Engineer: The target is an Rrf2 family transcriptional regulator: MKLTKHTDYALRILMYAALQPEGQLLSIQEVTDTYDLSRNHVMKIVQKLGHEGYLKTLRGKGGGFTLGKPPEAINLGELVLCMETTMKVVECEQPMCRISPGCELKGVLAEAVAAFMAVLNRYSLADLIGNRKELIKLLAIA

The starting antibody Fv is: VH: QVQLQESGPGLVKPSQTLSLTCSFSGFSLSDYSNGVGWIRQPSGKGLEWLAHISDFFPTEYNPSLKSRLTISKDTSKNQVSLKITSVTAADTAVYFCAHIKMFGYYFKYWGQGTLVTVSS VL: DIQMTQSTSSLSASVGDRVTITCRASQSVGRGLNWYQQKPGKAVKLLIYYADILQSGVPSRFSGSGSGTDYTLTISSLQQEDFATYFCQQSKYLPFTFGQGTKLEIK

The predicted pose of the binder on its target:
């Protein structure tokens, strides 16, 4: 199982923001330069993260954004679920899909995804910063 | 308003199966953030987590009791049940059910508790 | 299993006092530390989760601090209704474990 590019970018943006000095404003350009990412993708993800409260976007003088919650208050399971709104396996595995007679294989995959998510439910963004190299590799192999 | 209420037998004989029911309202297991857990407290002692269940994440049991525990849910009745087989005097405790938040695993709302005594 | 130790089992204080209750984990639980209040005949009440986030409806005189292995619950100005038993609980590793409790008694 692989996380979407949207989730990968969201994690990278939030980790970058959390590693910056307190109060430092970030720009879209700074993120795109740091991670060599598409400007359009970064803009959409920043907008979504701002809407969900993970980033605080600032208007007027200077513009930009900062982290919207402390890293320790950003639950990884909740964040991944939020970003994977279009992931068909997770969304398809709502109660309606599980009771369908033809969904036995999808049921097994949903159980595996649920177990993966249950591990993430024990971690915050603050935990990820301390182990980012190892945890990023683990999340990418799915 | 969230409410949880435990019901159980009060008195159980050794070697029998203890059955408990948690009736809850004010939240839904159809929300990814919600589960129901069971915690017990022997008289004058600390709290011990037993198990929790949700709609979207694996059921988990305390490994020290896992062979004797079964947690189940009846979503149509907003009820969660716990069974403990082969009880002994060590299972005498107040049993609580609680609303567990699945992101971070904290027990947000608790029932009043029900005393279960295991005695001949 | 992670042992949670509340080294003080009973503590006496007067209304208006600043009270600190401690909790130690046998290994790091990071931010996965919660605090609960228990009164006889009442449901257990969540006070603090993620080590320092105050639960909705809990008075601001309650605060949590700490990380890693050493955590504290502080009541800045003790009120009559705060006499109770307080438990810490770690949520980083299964099985979830509780401290033995600290009973706060009126002096």
């Amino acid at each position: 199982m692989k996380l979407t590019k949207h989730t990968d970018y969201a994690l990278r943006i939030l980790m970058y923001a959390a590693l910056q000095p307190e109060g430092q404003l970030l720009s879209i350009q700074e993120v795109t330069d740091t991670y060599d990412l598409s400007r359009n993708h970064v803009m959409k993800i920043v907008q979504k993260l701002g809407h969900e409260g993970y980033l605080k976007t600032l208007r007027g003088k200077g513009g930009g954004f900062t982290l919207g919650k402390p890293p320790e208050a950003i639950n990884l399971g909740e964040l991944v679920l939020c970003m994977e709104t279009t992931m068909k396996v997770v969304e398809c595995e709502q109660p309606m899909c599980r009771i369908s007679p033809g969904c036995e294989l999808k049921g097994v995959l949903a159980e595996a995804v649920a177990a993966f998510m249950a591990v993430l439910n024990r971690y915050s963004l603050a935990d990820l910063i301390g182990n980012r190299k190892e945890l990023i590799k683990l999340l990418a192999i799915a | 308003q969230v409410q949880l209420q435990e019901s159980g037998p009060g008195l159980v004989k050794p070697s029998q199966t203890l059955s408990l029911t948690c009736s809850f309202s004010g939240f839904s297991l159809s929300d990814y953030s919600n589960g129901v857990g069971w915690i017990r407290q022997p008289s004058g002692k600390g709290l011990e987590w037993l198990a929790h269940i949700s709609d979207f994440f694996p059921t988990e049991y305390n490994p020290s009791l896992k062979s004797r525990l079964t947690i189940s849910k009846d979503t149509s009745k907003n009820q969660v049940s716990l069974k403990i087989t082969s009880v002994t005097a060590a299972d005498t405790a107040v049993y609580f059910c609680a609303h567990i938040k699945m992101f971070g695993y904290y027990f947000k709302y608790w029932g009043q508790g029900t005393l279960v005594t295991v005695s001949s | 299993d992670i042992q949670m130790t509340q080294s003080t089992s009973s503590l006496s204080a007067s209304v208006g006092d600043r009270v600190t209750i401690t909790c130690r984990a046998s290994q790091s639980v990071g931010r996965g530390l919660n605090w609960y209040q228990q009164k006889p005949g009442k449901a257990v009440k969540l006070l603090i989760y993620y080590a320092d986030i105050l639960q909705s409806g809990v008075p601001s005189r309650f605060s949590g601090s700490g990380s890693g292995t050493d955590y504290t619950l502080t009541i800045s100005s003790l009120q009559q209704e705060d006499f109770a038993t307080y438990f810490c609980q770690q949520s980083k590793y299964l099985p979830f474990t509780f401290g033995q409790g600290t009973k706060l008694e009126i002096k």

Where do they meet?

Analyst: Mainly along two largely helical stretches of the target, Glu72 to Leu81 and Ala114 to Tyr123. H: and L: mark the antibody's heavy and light chains, unprefixed residues are the target's, and numbering is sequential along each chain. The structures are modeled, so every binding effect is a prediction rather than a measurement.

Engineer: H:Tyr105, in CDR-H3, hydrogen-bonds to the Ala118 backbone and rests against Asn121 and Arg122. Does H:Tyr105Leu outperform the starting design?

Analyst: No, it is predicted to underperform badly, with no reliable bound arrangement. Leucine lacks both the ring and the hydroxyl, and either loss could matter.

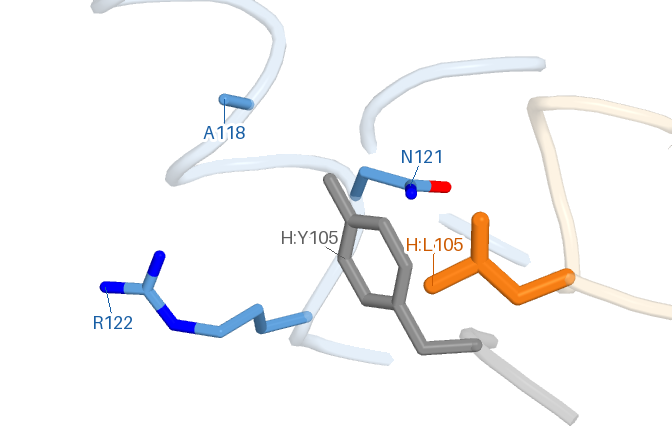
H:Tyr105Leu beside Ala118, Asn121 and Arg122, with the old side chain gray, the new one orange and target residues blue. In every panel, a dashed line is a polar contact in that particular model; a bond that most other predictions lack is treated as absent in the text.

Engineer: L:Tyr50, in CDR-L2, lies against Ala73. What is the expected effect of L:Tyr50Trp?

Analyst: It is expected to diminish binding sharply. The new contacts are uncertain, but the larger ring may not fit against this helix.

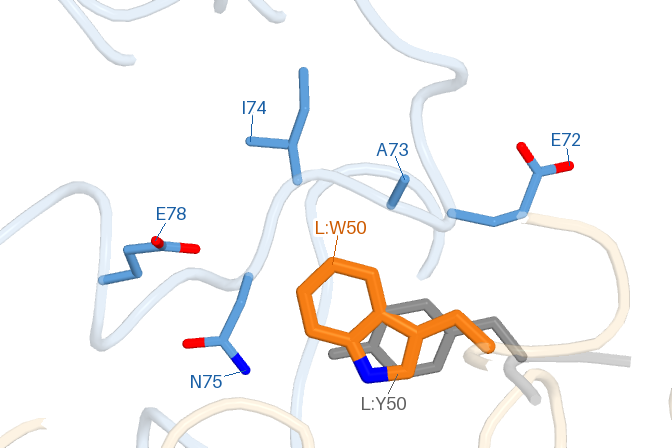
L:Tyr50Trp with Glu72, Ala73, Asn75 and Glu78.

Engineer: H:Phe103, in CDR-H3, touches Asn75, Gly77, Glu78 and Asn121. Does H:Phe103Asn strengthen or weaken binding?

Analyst: It is predicted to weaken it greatly, leaving the placement unclear. A small polar amide probably cannot span both target stretches as the ring does.

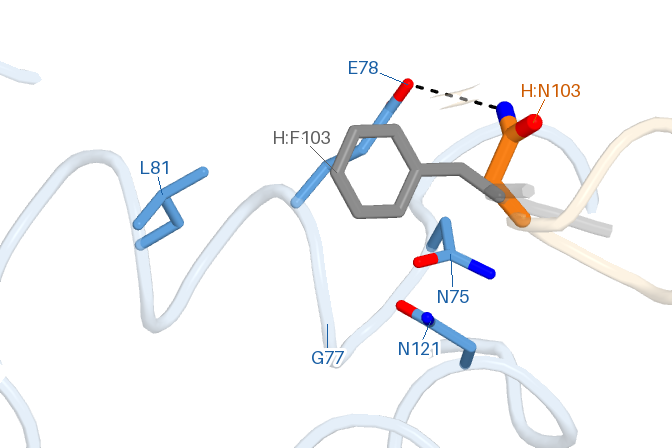
H:Phe103Asn among Asn75, Gly77, Glu78 and Asn121.

Engineer: H:Phe57, in CDR-H2, covers Met117, Ala118 and Asn121. What's H:Phe57Leu likely to do?

Analyst: Diminish predicted binding severely. No convincing complex emerges. Leucine is still hydrophobic, so this helix face may need the ring's breadth or reach.

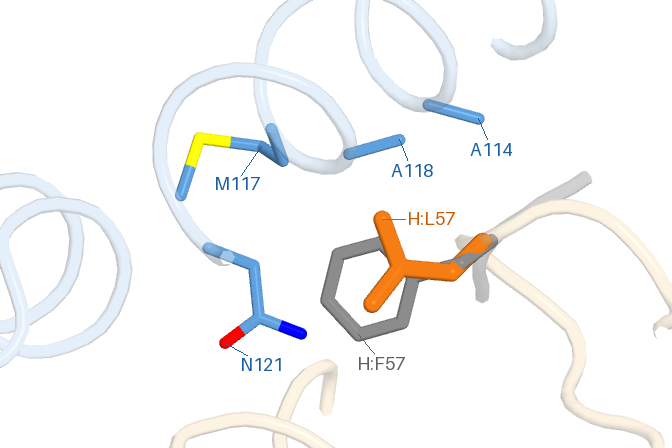
H:Phe57Leu near Ala114, Met117, Ala118 and Asn121.

Engineer: L:Arg31, in CDR-L1, leans on Glu72 and forms a salt bridge with it. Is L:Arg31Gln likely to hurt?

Analyst: Yes, modeled binding suffers greatly, and the geometry is unresolved. Glutamine gives up the salt bridge, perhaps without gaining anything in return, though that does not prove a charge is required.

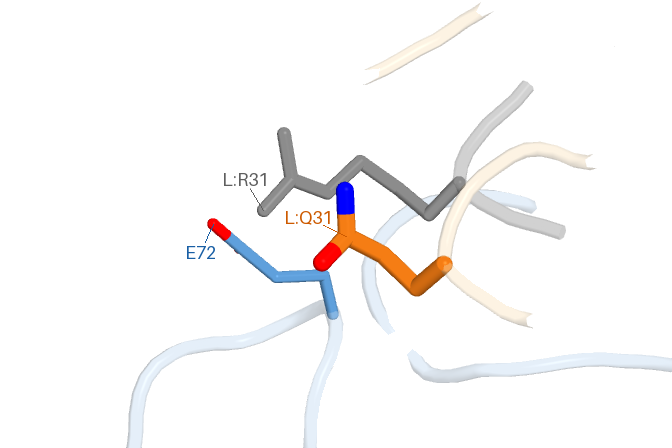
L:Arg31Gln beside Glu72.

Engineer: H:Tyr32, in CDR-H1, sits against Leu81. Does H:Tyr32Arg outperform the best design so far?

Analyst: No, its predicted binding is far poorer, with no dependable placement. A charged group is presumably a poor partner for hydrophobic Leu81.

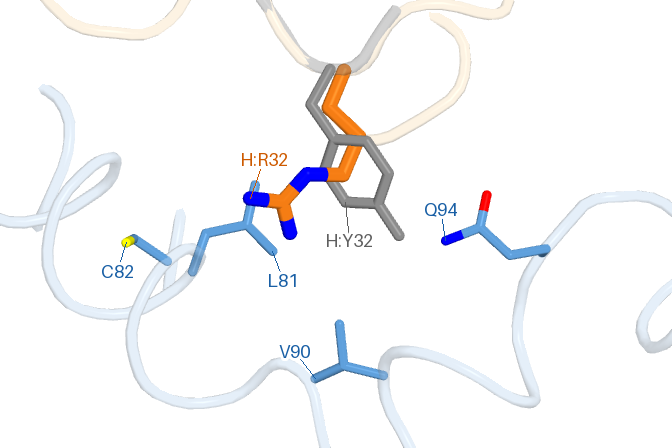
H:Tyr32Arg overlaid on the earlier pose, with Leu81, Cys82, Val90 and Gln94.

Engineer: What should we expect from H:Phe103Ile, replacing the ring that meets Asn75, Gly77, Glu78 and Asn121?

Analyst: Expect much diminished binding. Its contacts cannot be assigned with confidence, but hydrophobicity alone seems insufficient: branched isoleucine offers no flat face to lay over Gly77.

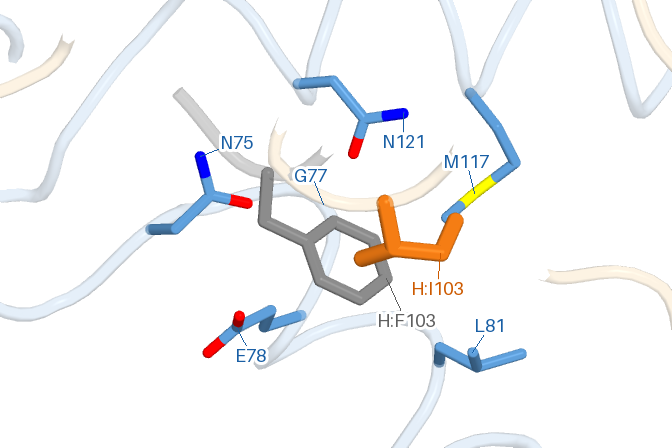
H:Phe103Ile with Asn75, Gly77, Glu78, Met117 and Asn121.

Engineer: L:Lys92, in CDR-L3, touches Tyr123 and hydrogen-bonds through its backbone to Arg122. Does L:Lys92Arg strengthen or weaken binding?

Analyst: It is predicted to strengthen it, and is carried forward. Arginine keeps those contacts, adding a hydrogen bond to the Arg122 backbone and a salt bridge with Asp127. Its broad guanidinium group probably reaches partners that lysine misses. L:Arg31 also gains contact with Ala126 and Asp127, hydrogen-bonding to the latter through its own backbone.

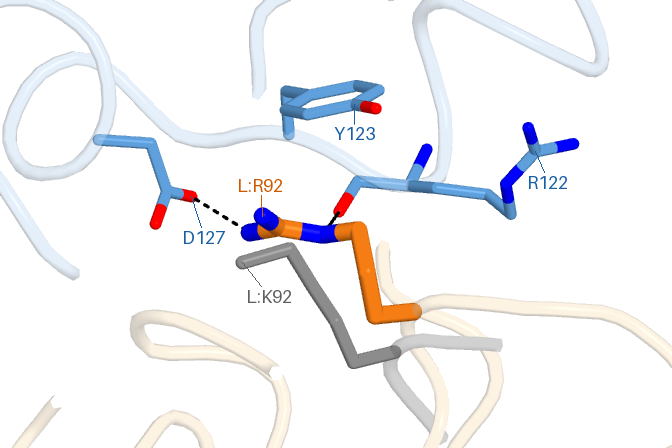
L:Lys92Arg beside Arg122, Tyr123 and Asp127.

Engineer: L:Asp52, in CDR-L2, sits close to Glu72, another negative charge. What's L:Asp52Ser likely to do?

Analyst: Enhance predicted binding, so it joins L:Lys92Arg in the best design so far. Serine only grazes Glu72, which suggests the gain comes from relieving repulsion.

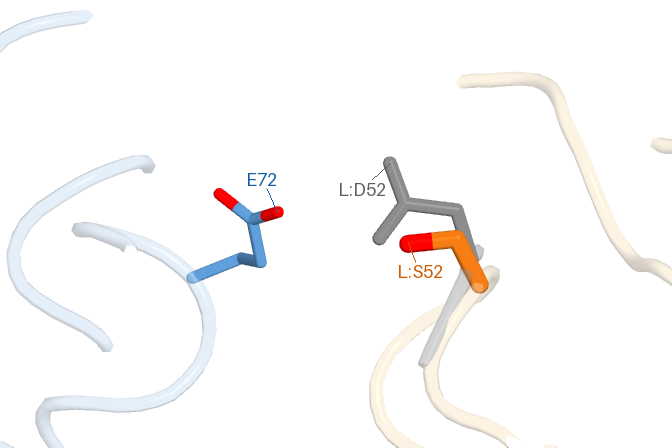
L:Asp52Ser next to Glu72.

Engineer: H:Tyr105 meets the Ala118 backbone, Asn121 and Arg122. Is H:Tyr105Glu likely to hurt?

Analyst: Yes, the predicted loss is large, and no trustworthy arrangement appears. Glutamate could in principle pair with Arg122, but that apparently cannot replace tyrosine's fit.

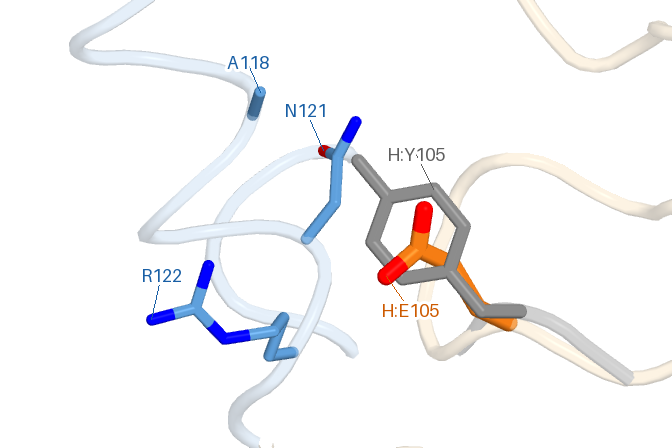
H:Tyr105Glu overlaid on the earlier pose, with Ala118, Asn121 and Arg122.

Engineer: L:Arg92 now engages Arg122, Tyr123 and Asp127. Does L:Arg92Glu outperform the best design so far?

Analyst: No, it is computed to underperform by a wide margin. Its position is uncertain, but reversing the charge probably turns attraction to Asp127 into repulsion.

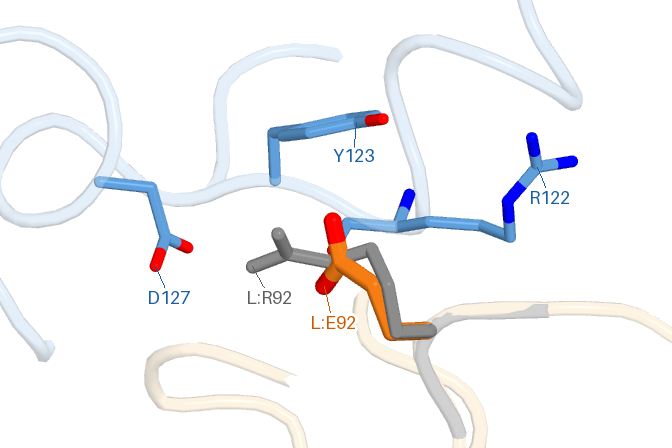
L:Arg92Glu overlaid on the earlier pose, with Arg122, Tyr123 and Asp127.

Engineer: H:Pro58, in CDR-H2, nestles against Ala114, Ala115 and Ala118. What is the expected effect of H:Pro58Ala?

Analyst: It is expected to diminish binding, so proline stays. Alanine merely brushes those residues. Proline's ring probably fills the space over their short side chains, and may also steady the loop.

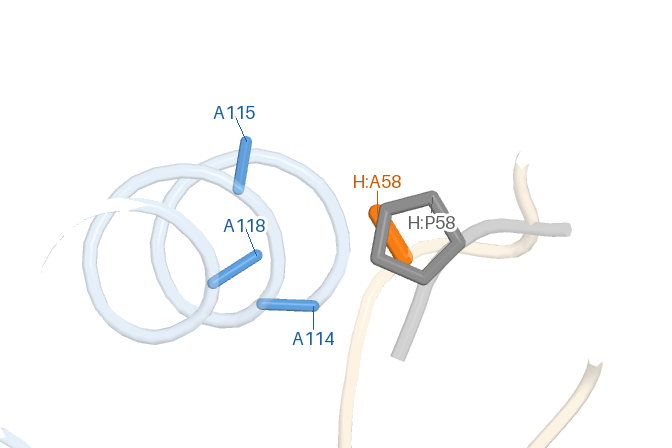
H:Pro58Ala facing Ala114, Ala115 and Ala118.

Engineer: H:Tyr105Trp changes the ring that contacts Ala118, Asn121 and Arg122. Does it strengthen or weaken binding?

Analyst: It is predicted to weaken it drastically, with no settled binding mode. Tryptophan is aromatic but bulkier and has no hydroxyl. Alongside leucine and glutamate, it suggests that this spot needs tyrosine's particular shape and hydrogen bond.

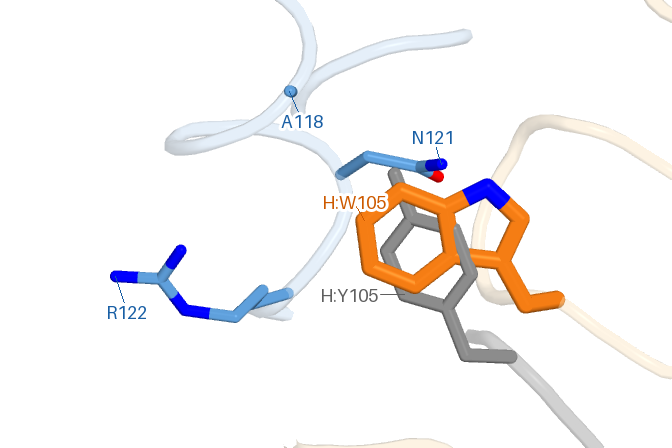
H:Tyr105Trp beside Ala118, Asn121 and Arg122.

Engineer: In the best design so far, L:Arg31 rests against Asp127 and hydrogen-bonds to it through its own backbone. What's L:Arg31Thr likely to do?

Analyst: Enhance modeled binding, and the mutation is kept. Threonine preserves those contacts and adds side-chain hydrogen bonds to Ser124 and Asp127, while L:Ser52 gains one to Glu72. The short side chain seems to place its hydroxyl well, and arginine's bridge to Glu72 is already absent here. Glutamine may be too long to do the same, although its design also differs at L:52 and L:92.

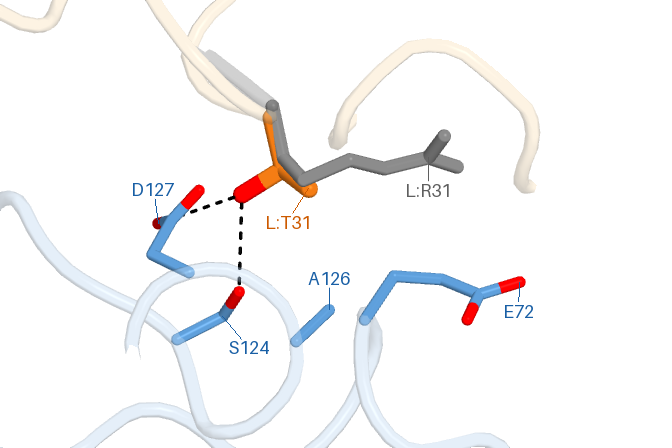
L:Arg31Thr with Glu72, Ser124, Ala126 and Asp127.

Engineer: H:Phe103 still meets Asn75, Gly77, Glu78 and Asn121. Is H:Phe103Leu likely to hurt?

Analyst: Yes, predicted binding falls steeply. Leucine retains Asn75 and Glu78 but loses Gly77 and Asn121, and contact with Ala118 passes from H:Pro58 to H:Phe57. As with asparagine and isoleucine, the likely problem is the missing ring across both stretches.

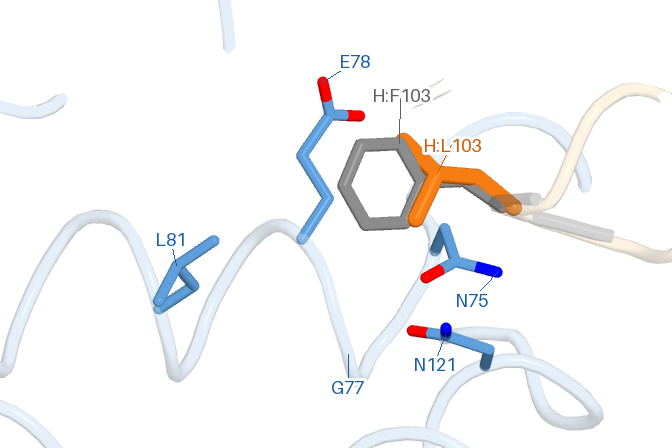
H:Phe103Leu among Asn75, Gly77, Glu78 and Asn121.

Engineer: Which design ranks highest overall?

Analyst: The one combining L:Arg31Thr, L:Asp52Ser and L:Lys92Arg. It is predicted to bind far better than the start, with moderate confidence in the modeled interface. Its sequence is: VH: QVQLQESGPGLVKPSQTLSLTCSFSGFSLSDYSNGVGWIRQPSGKGLEWLAHISDFFPTEYNPSLKSRLTISKDTSKNQVSLKITSVTAADTAVYFCAHIKMFGYYFKYWGQGTLVTVSS VL: DIQMTQSTSSLSASVGDRVTITCRASQSVGTGLNWYQQKPGKAVKLLIYYASILQSGVPSRFSGSGSGTDYTLTISSLQQEDFATYFCQQSRYLPFTFGQGTKLEIK

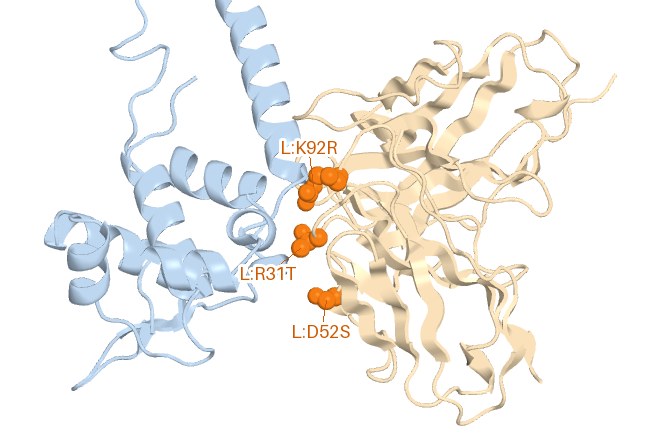
The whole final complex, with the target pale blue, the binder pale orange and side chains that differ from the start as orange spheres.

Engineer: What does this target want from a binder?

Analyst: The predictions favor rings against its helices: H:Phe103 over Gly77 and Asn121, H:Tyr105 at Ala118 and Arg122, H:Phe57 on Met117, H:Tyr32 on Leu81, L:Tyr50 on Ala73 and H:Pro58 on the alanine patch. The backbones of H:Met102 and H:Gly104 also hydrogen-bond to Asn121, though no mutation probes them.

Near the target's acidic residues, they favor arginine at L:92 for Asp127, and small hydroxyl side chains at L:31 for Ser124 and Asp127 and at L:52 for Glu72. They disfavor negative charges facing those acids, glutamine at L:31, aliphatic or polar replacements for the aromatic rings, trimming H:Pro58, and enlarging L:Tyr50 or H:Tyr105 to tryptophan.